A protein surface that mixes acidic and oily side chains poses an awkward problem: a binder has to cover the oily groups without stripping water from carboxylates and leaving them unpartnered. This largely helical site, on a co-chaperone DjlA N-terminal domain-containing protein from a Marinimicrobia bacterium, presented such a mixture.

The target's sequence was: MNNKTDSNQTQLAAACILLSVADADEILEDQELITIGEILQEFFSIDESSVKSLMQHAQEEWKNSTGLFQFGTQLNQYFSHDDKLDFISCVFEVAYADGKLHYLEHHAVKKIANILHLEKNELISAKAEIENYLD

The starting binder, a nanobody, was: EVQLVESGGGLVQPGGSLRLSCAASGFTFSKSSMSWVRQAPGKGLEWIGRITRFDRKYYNPSLKSLVTISRDNSKNTLYLQMNSLRAEDTATYYCATHKGMLSSSPMEYWGQGTTVTVSS

All structures and binding effects described here were predicted by computation, and none was measured. Residues were numbered sequentially along each chain, without an antibody numbering scheme. Each variant carried swaps in the baseline, the best binder so far, and replaced it only if it fared better.

Phenylalanine in place of Leu102, in the CDR3 loop, rendered the binder far less potent in prediction. Leucine had nestled against the target's Phe43, Phe44, Phe79 and Asp83. The ring kept those neighbours and a backbone hydrogen bond to Phe43 appeared, so the contacts alone did not explain the loss.

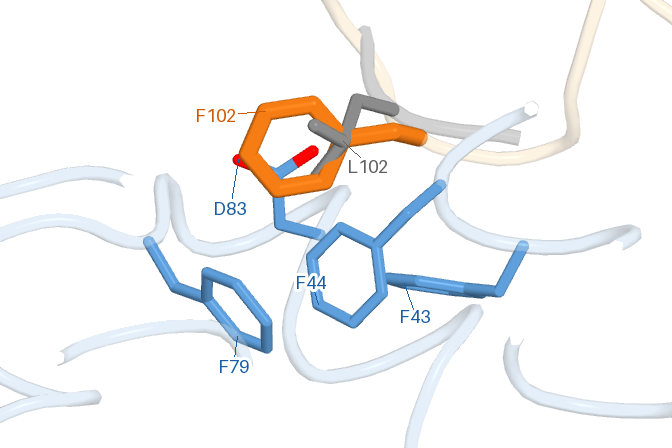
Phenylalanine (new, orange) in place of Leu102 (old, gray), with target Phe43, Phe44, Phe79 and Asp83 (blue). These views use one predicted model apiece and draw its polar contacts as dashes; the text counts only contacts that most of the models share.

Threonine in place of Ser103, in CDR3, left predicted binding on par with the baseline. Threonine retained a hydroxyl and the hydrogen bonds to target Ser80 and Asp83, while its added packing against Asp83 brought no evident benefit.

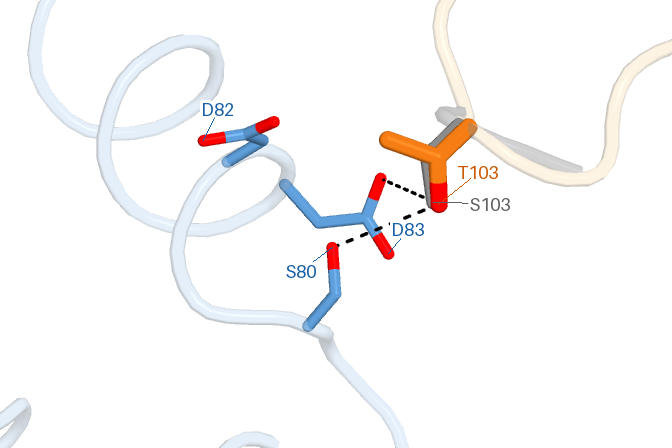
Threonine in place of Ser103, with target Ser80, Asp82 and Asp83.

With isoleucine in place of Leu102, the complex was expected to form less readily. Isoleucine still met the target's phenylalanines and gained a backbone bond to Phe43, but lost touch with Asp83. Since both hydrophobic replacements fell short, leucine's particular shape probably mattered.

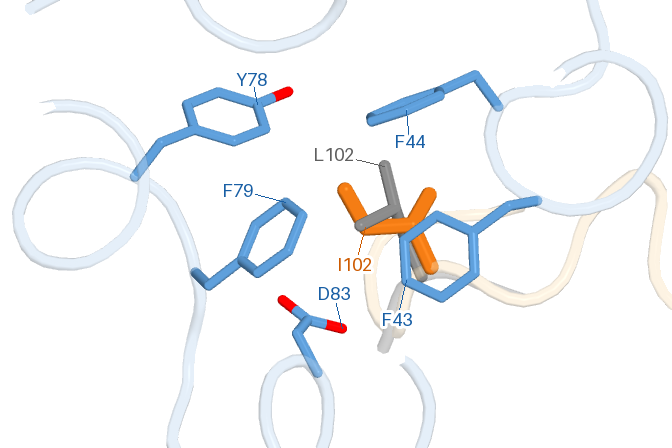
Isoleucine in place of Leu102, with target Phe43, Phe44, Phe79 and Asp83.

Glutamine in place of Arg56 (CDR2), together with asparagine in place of Gly100 (CDR3), made the modelled binder far less potent. Arginine had lain against target Leu85, hydrogen-bonded to Ser125 and formed a salt bridge with Glu129; the shorter, neutral glutamine only grazed Asp86 and Glu129. Asparagine pressed against target Phe44 and Ser45, where glycine had made little contact, and the binder's Tyr58 lost its bond to the backbone of target Asp82. Neither swap could be blamed alone.

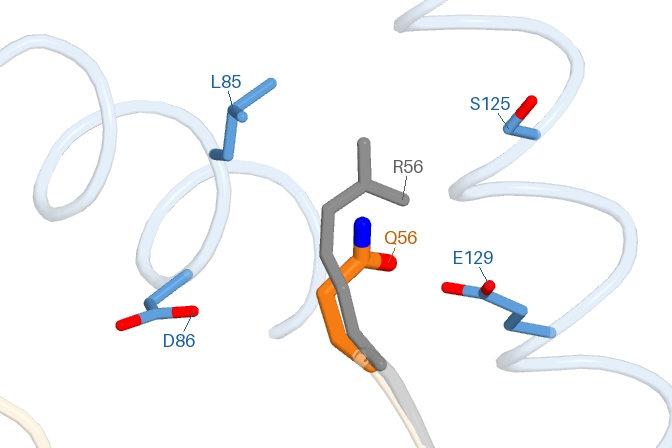
Glutamine in place of Arg56, with target Leu85, Asp86, Ser125 and Glu129.

Glutamine in place of Arg50 (CDR2), with phenylalanine in place of Leu102, gave predicted binding far inferior to the baseline. The salt bridge to target Asp86 vanished, as did position 102's contact with target Phe79 and binder Ser103's bond to target Ser80. Phenylalanine had been very costly by itself, so the value of Arg50 remained unclear.

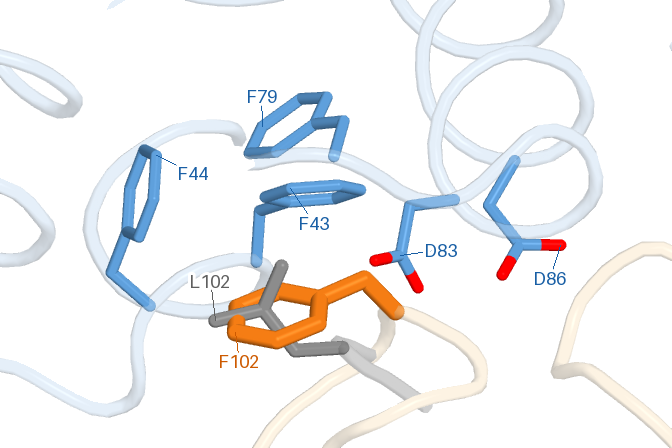
Phenylalanine in place of Leu102, with target Phe43, Phe44, Phe79, Asp83 and Asp86.

With arginine in place of Gly100, the complex was predicted to form far less readily. Glycine had skimmed target Glu42, Phe43 and Ser45, whereas the variant could not be placed reliably. Perhaps the loop lay too close to the target to accommodate a long side chain.

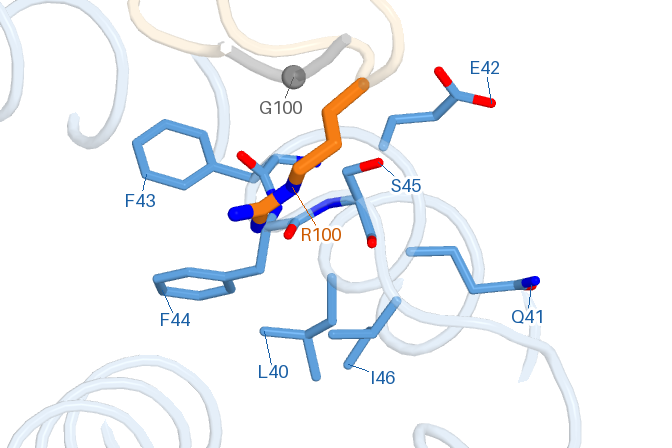
Arginine in place of Gly100, overlaid on the baseline's pose, with target Leu40 through Ile46.

Isoleucine in place of Met101, in CDR3, lowered the binder's computed potency. Methionine had rested on target Phe43 and Cys90. Isoleucine kept Phe43 but exchanged Cys90 for Glu42 and Asp86, and the loop gained backbone hydrogen bonds. Methionine's flexible reach was apparently worth more than these additions.

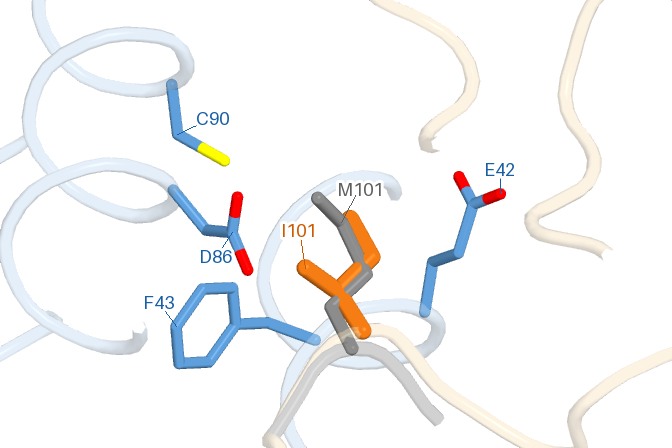
Isoleucine in place of Met101, with target Glu42, Phe43, Asp86 and Cys90.

Tyrosine in place of Phe54, in CDR2, roughly matched the baseline in predicted binding. Either ring lay against target Ser89, Cys90, Ile130 and Tyr133. Tyrosine also hydrogen-bonded to target Glu93, which may merely have repaid the cost of taking its hydroxyl out of water.

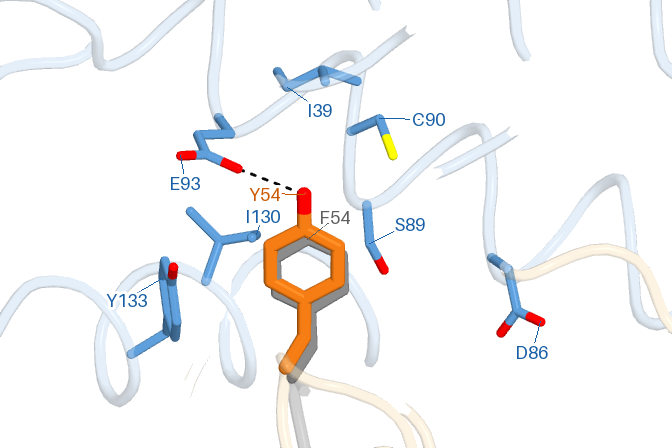
Tyrosine in place of Phe54, with target Ser89, Cys90, Glu93, Ile130 and Tyr133.

Methionine in place of Arg53, in CDR2, was expected to make the complex form far less readily. Arginine had made a salt bridge with target Glu93, and the variant yielded no trustworthy binding arrangement. Methionine is long but uncharged, which suggested that the charge mattered.

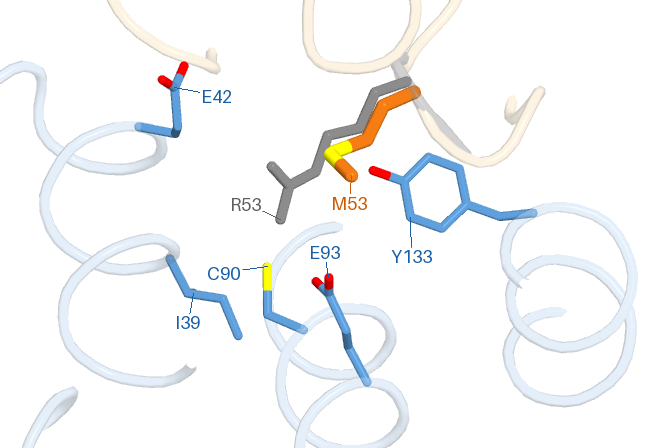
Methionine in place of Arg53, overlaid on the baseline's pose, with target Glu42, Glu93 and Tyr133.

Phenylalanine in place of Tyr58, in CDR2, rendered the modelled binder less potent. The ring still leaned on target Asp82 and Asp86, but the hydrogen bonds to Asp86 and the Asp82 backbone were gone. Unlike the hydroxyl tried at binder position 54, this one seemed to earn its place.

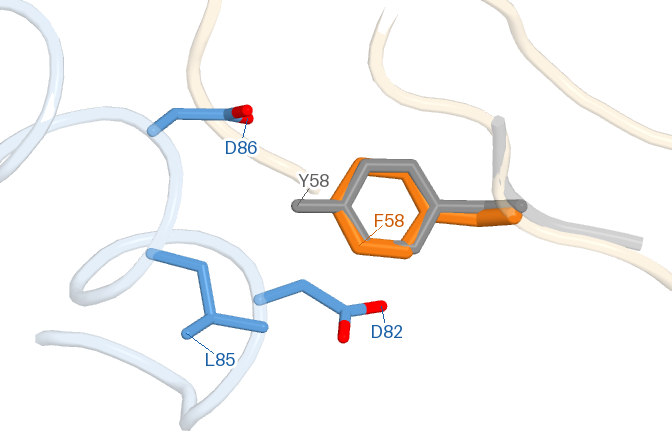
Phenylalanine in place of Tyr58, with target Asp82, Leu85 and Asp86.

Threonine in place of Ser32, in CDR1, kept predicted binding level with the baseline. Neither residue made lasting contact with the target. The baseline was therefore still the starting design.

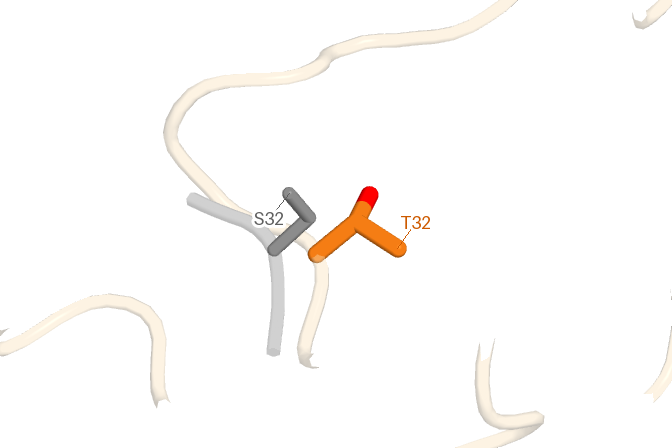
Threonine in place of Ser32, with no target residue near enough to draw.

With asparagine in place of Phe54, the complex was computed to form less readily. Asparagine still touched target Ser89 and bonded to Glu93, but gave up Cys90, Ile130 and Tyr133. Elsewhere, binder Lys31 gained a salt bridge to target Glu38, while binder Tyr58 lost its bond to the target backbone. The new polar contacts probably could not replace an aromatic ring's broad, oily face.

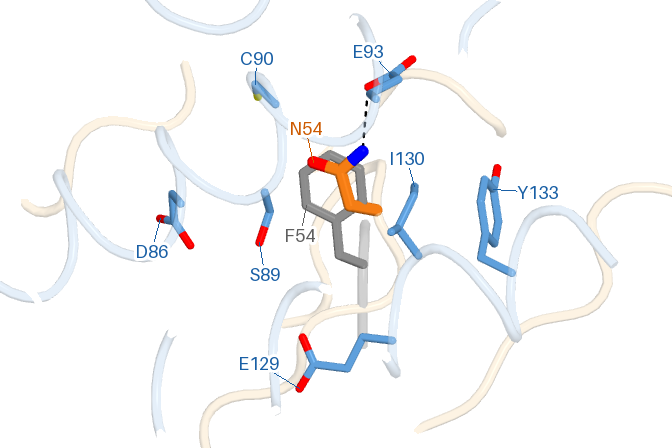
Asparagine in place of Phe54, with target Ser89, Cys90, Glu93, Ile130 and Tyr133.

Arginine in place of Lys31, in CDR1, rendered the binder more potent in prediction and entered the baseline. Lysine had only brushed target Glu38, Glu42 and Tyr133. Arginine formed salt bridges with Glu42 and Glu93 and a hydrogen bond to Tyr133. With the charge unchanged, the gain likely came from its longer reach and forked guanidinium group, which can serve several partners at once.

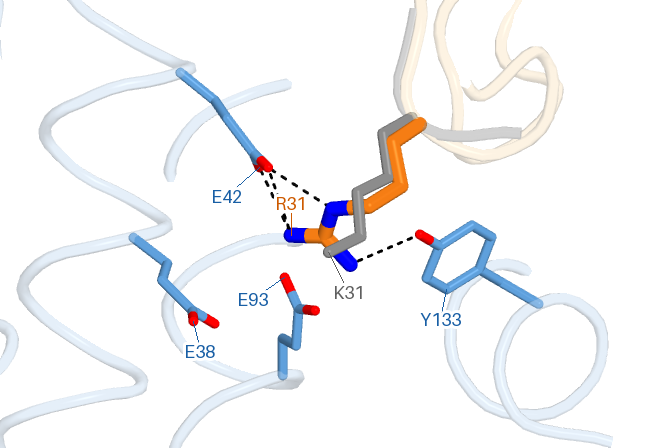
Arginine in place of Lys31, with target Glu38, Glu42, Glu93 and Tyr133.

Asparagine in place of Thr52, in CDR2, made predicted binding superior to that new baseline and was also kept. Threonine had scarcely reached target Asp86, whereas asparagine hydrogen-bonded to it, plausibly because its amide carried a donor farther from the backbone.

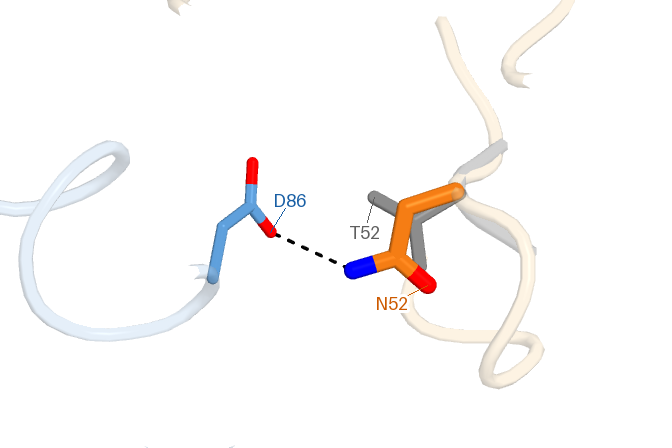
Asparagine in place of Thr52, with target Asp86.

With glycine in place of both Arg53 and Ser103, the complex was expected to form far less readily. Position 53 lost its salt bridges, which by now involved target Glu42 as well as Glu93. Position 103 lost its side-chain bonds to target Ser80 and Asp83, holding Asp83 and Asp86 only through its backbone. Binder Met101 also slipped off target Asp86 and Cys90, so added loop flexibility may have compounded the damage.

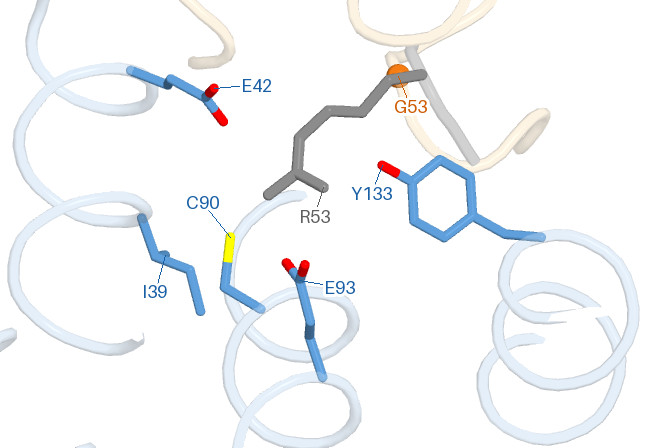
Glycine in place of Arg53, with target Glu42, Glu93 and Tyr133.

Glycine in place of Asp55 and alanine in place of Lys57, both in CDR2, raised predicted potency and were carried forward together. Neither position steadily touched the target before or after. However, the backbone of binder Ser30 gained a hydrogen bond to target Tyr133, and binder Tyr58 settled against target Leu85. The pair may have helped the loop seat itself, though their separate contributions were unknown.

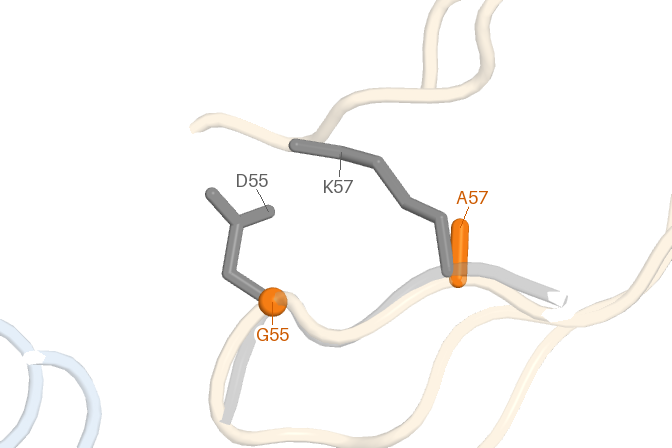
Glycine in place of Asp55 and alanine in place of Lys57, with no target residue near enough to draw.

Lysine in place of Asn52 left computed binding far inferior to the baseline. It traded the hydrogen bond to target Asp86 for salt bridges with Asp83 and Asp86. Meanwhile, the binder's Arg50 lost its own bridge to Asp86, its Arg53 left target Tyr133, and its Tyr58 lost the bond to the target backbone. The added charge seemingly competed with an established network.

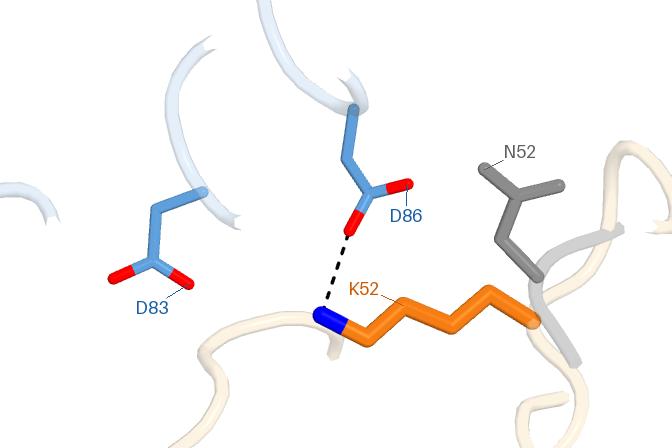
Lysine in place of Asn52, with target Asp83 and Asp86.

The best design carried Arg31, Asn52, Gly55 and Ala57. It was predicted to bind far better than the start, with a confidently modelled interface.

Its sequence was: EVQLVESGGGLVQPGGSLRLSCAASGFTFSRSSMSWVRQAPGKGLEWIGRINRFGRAYYNPSLKSLVTISRDNSKNTLYLQMNSLRAEDTATYYCATHKGMLSSSPMEYWGQGTTVTVSS

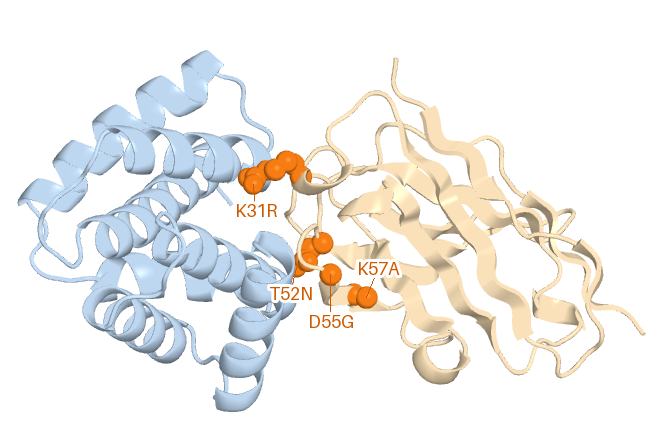
The final complex, with the target pale blue, the binder pale orange and side chains that differ from the start as orange spheres.

Overall, the predictions favored well-placed partners for the target's acids: binder arginines at 31 and 53 for the glutamates, and neutral donors for the aspartates, namely Asn52, Tyr58 and serine or threonine at 103. The binder's Arg50 and Arg56 also supplied salt bridges, though neither was tested alone. For the oily patches, the predictions favored an aromatic ring at binder position 54, methionine at 101 and leucine at 102. Glycine at 100 and the small pair at 55 and 57 suited the loops. The predictions disfavored reshaping the hydrophobic CDR3 side chains, adding bulk at 100, removing the charge at 53 or the hydroxyl at 58, and introducing lysine at 52 beside an acid that already had partners.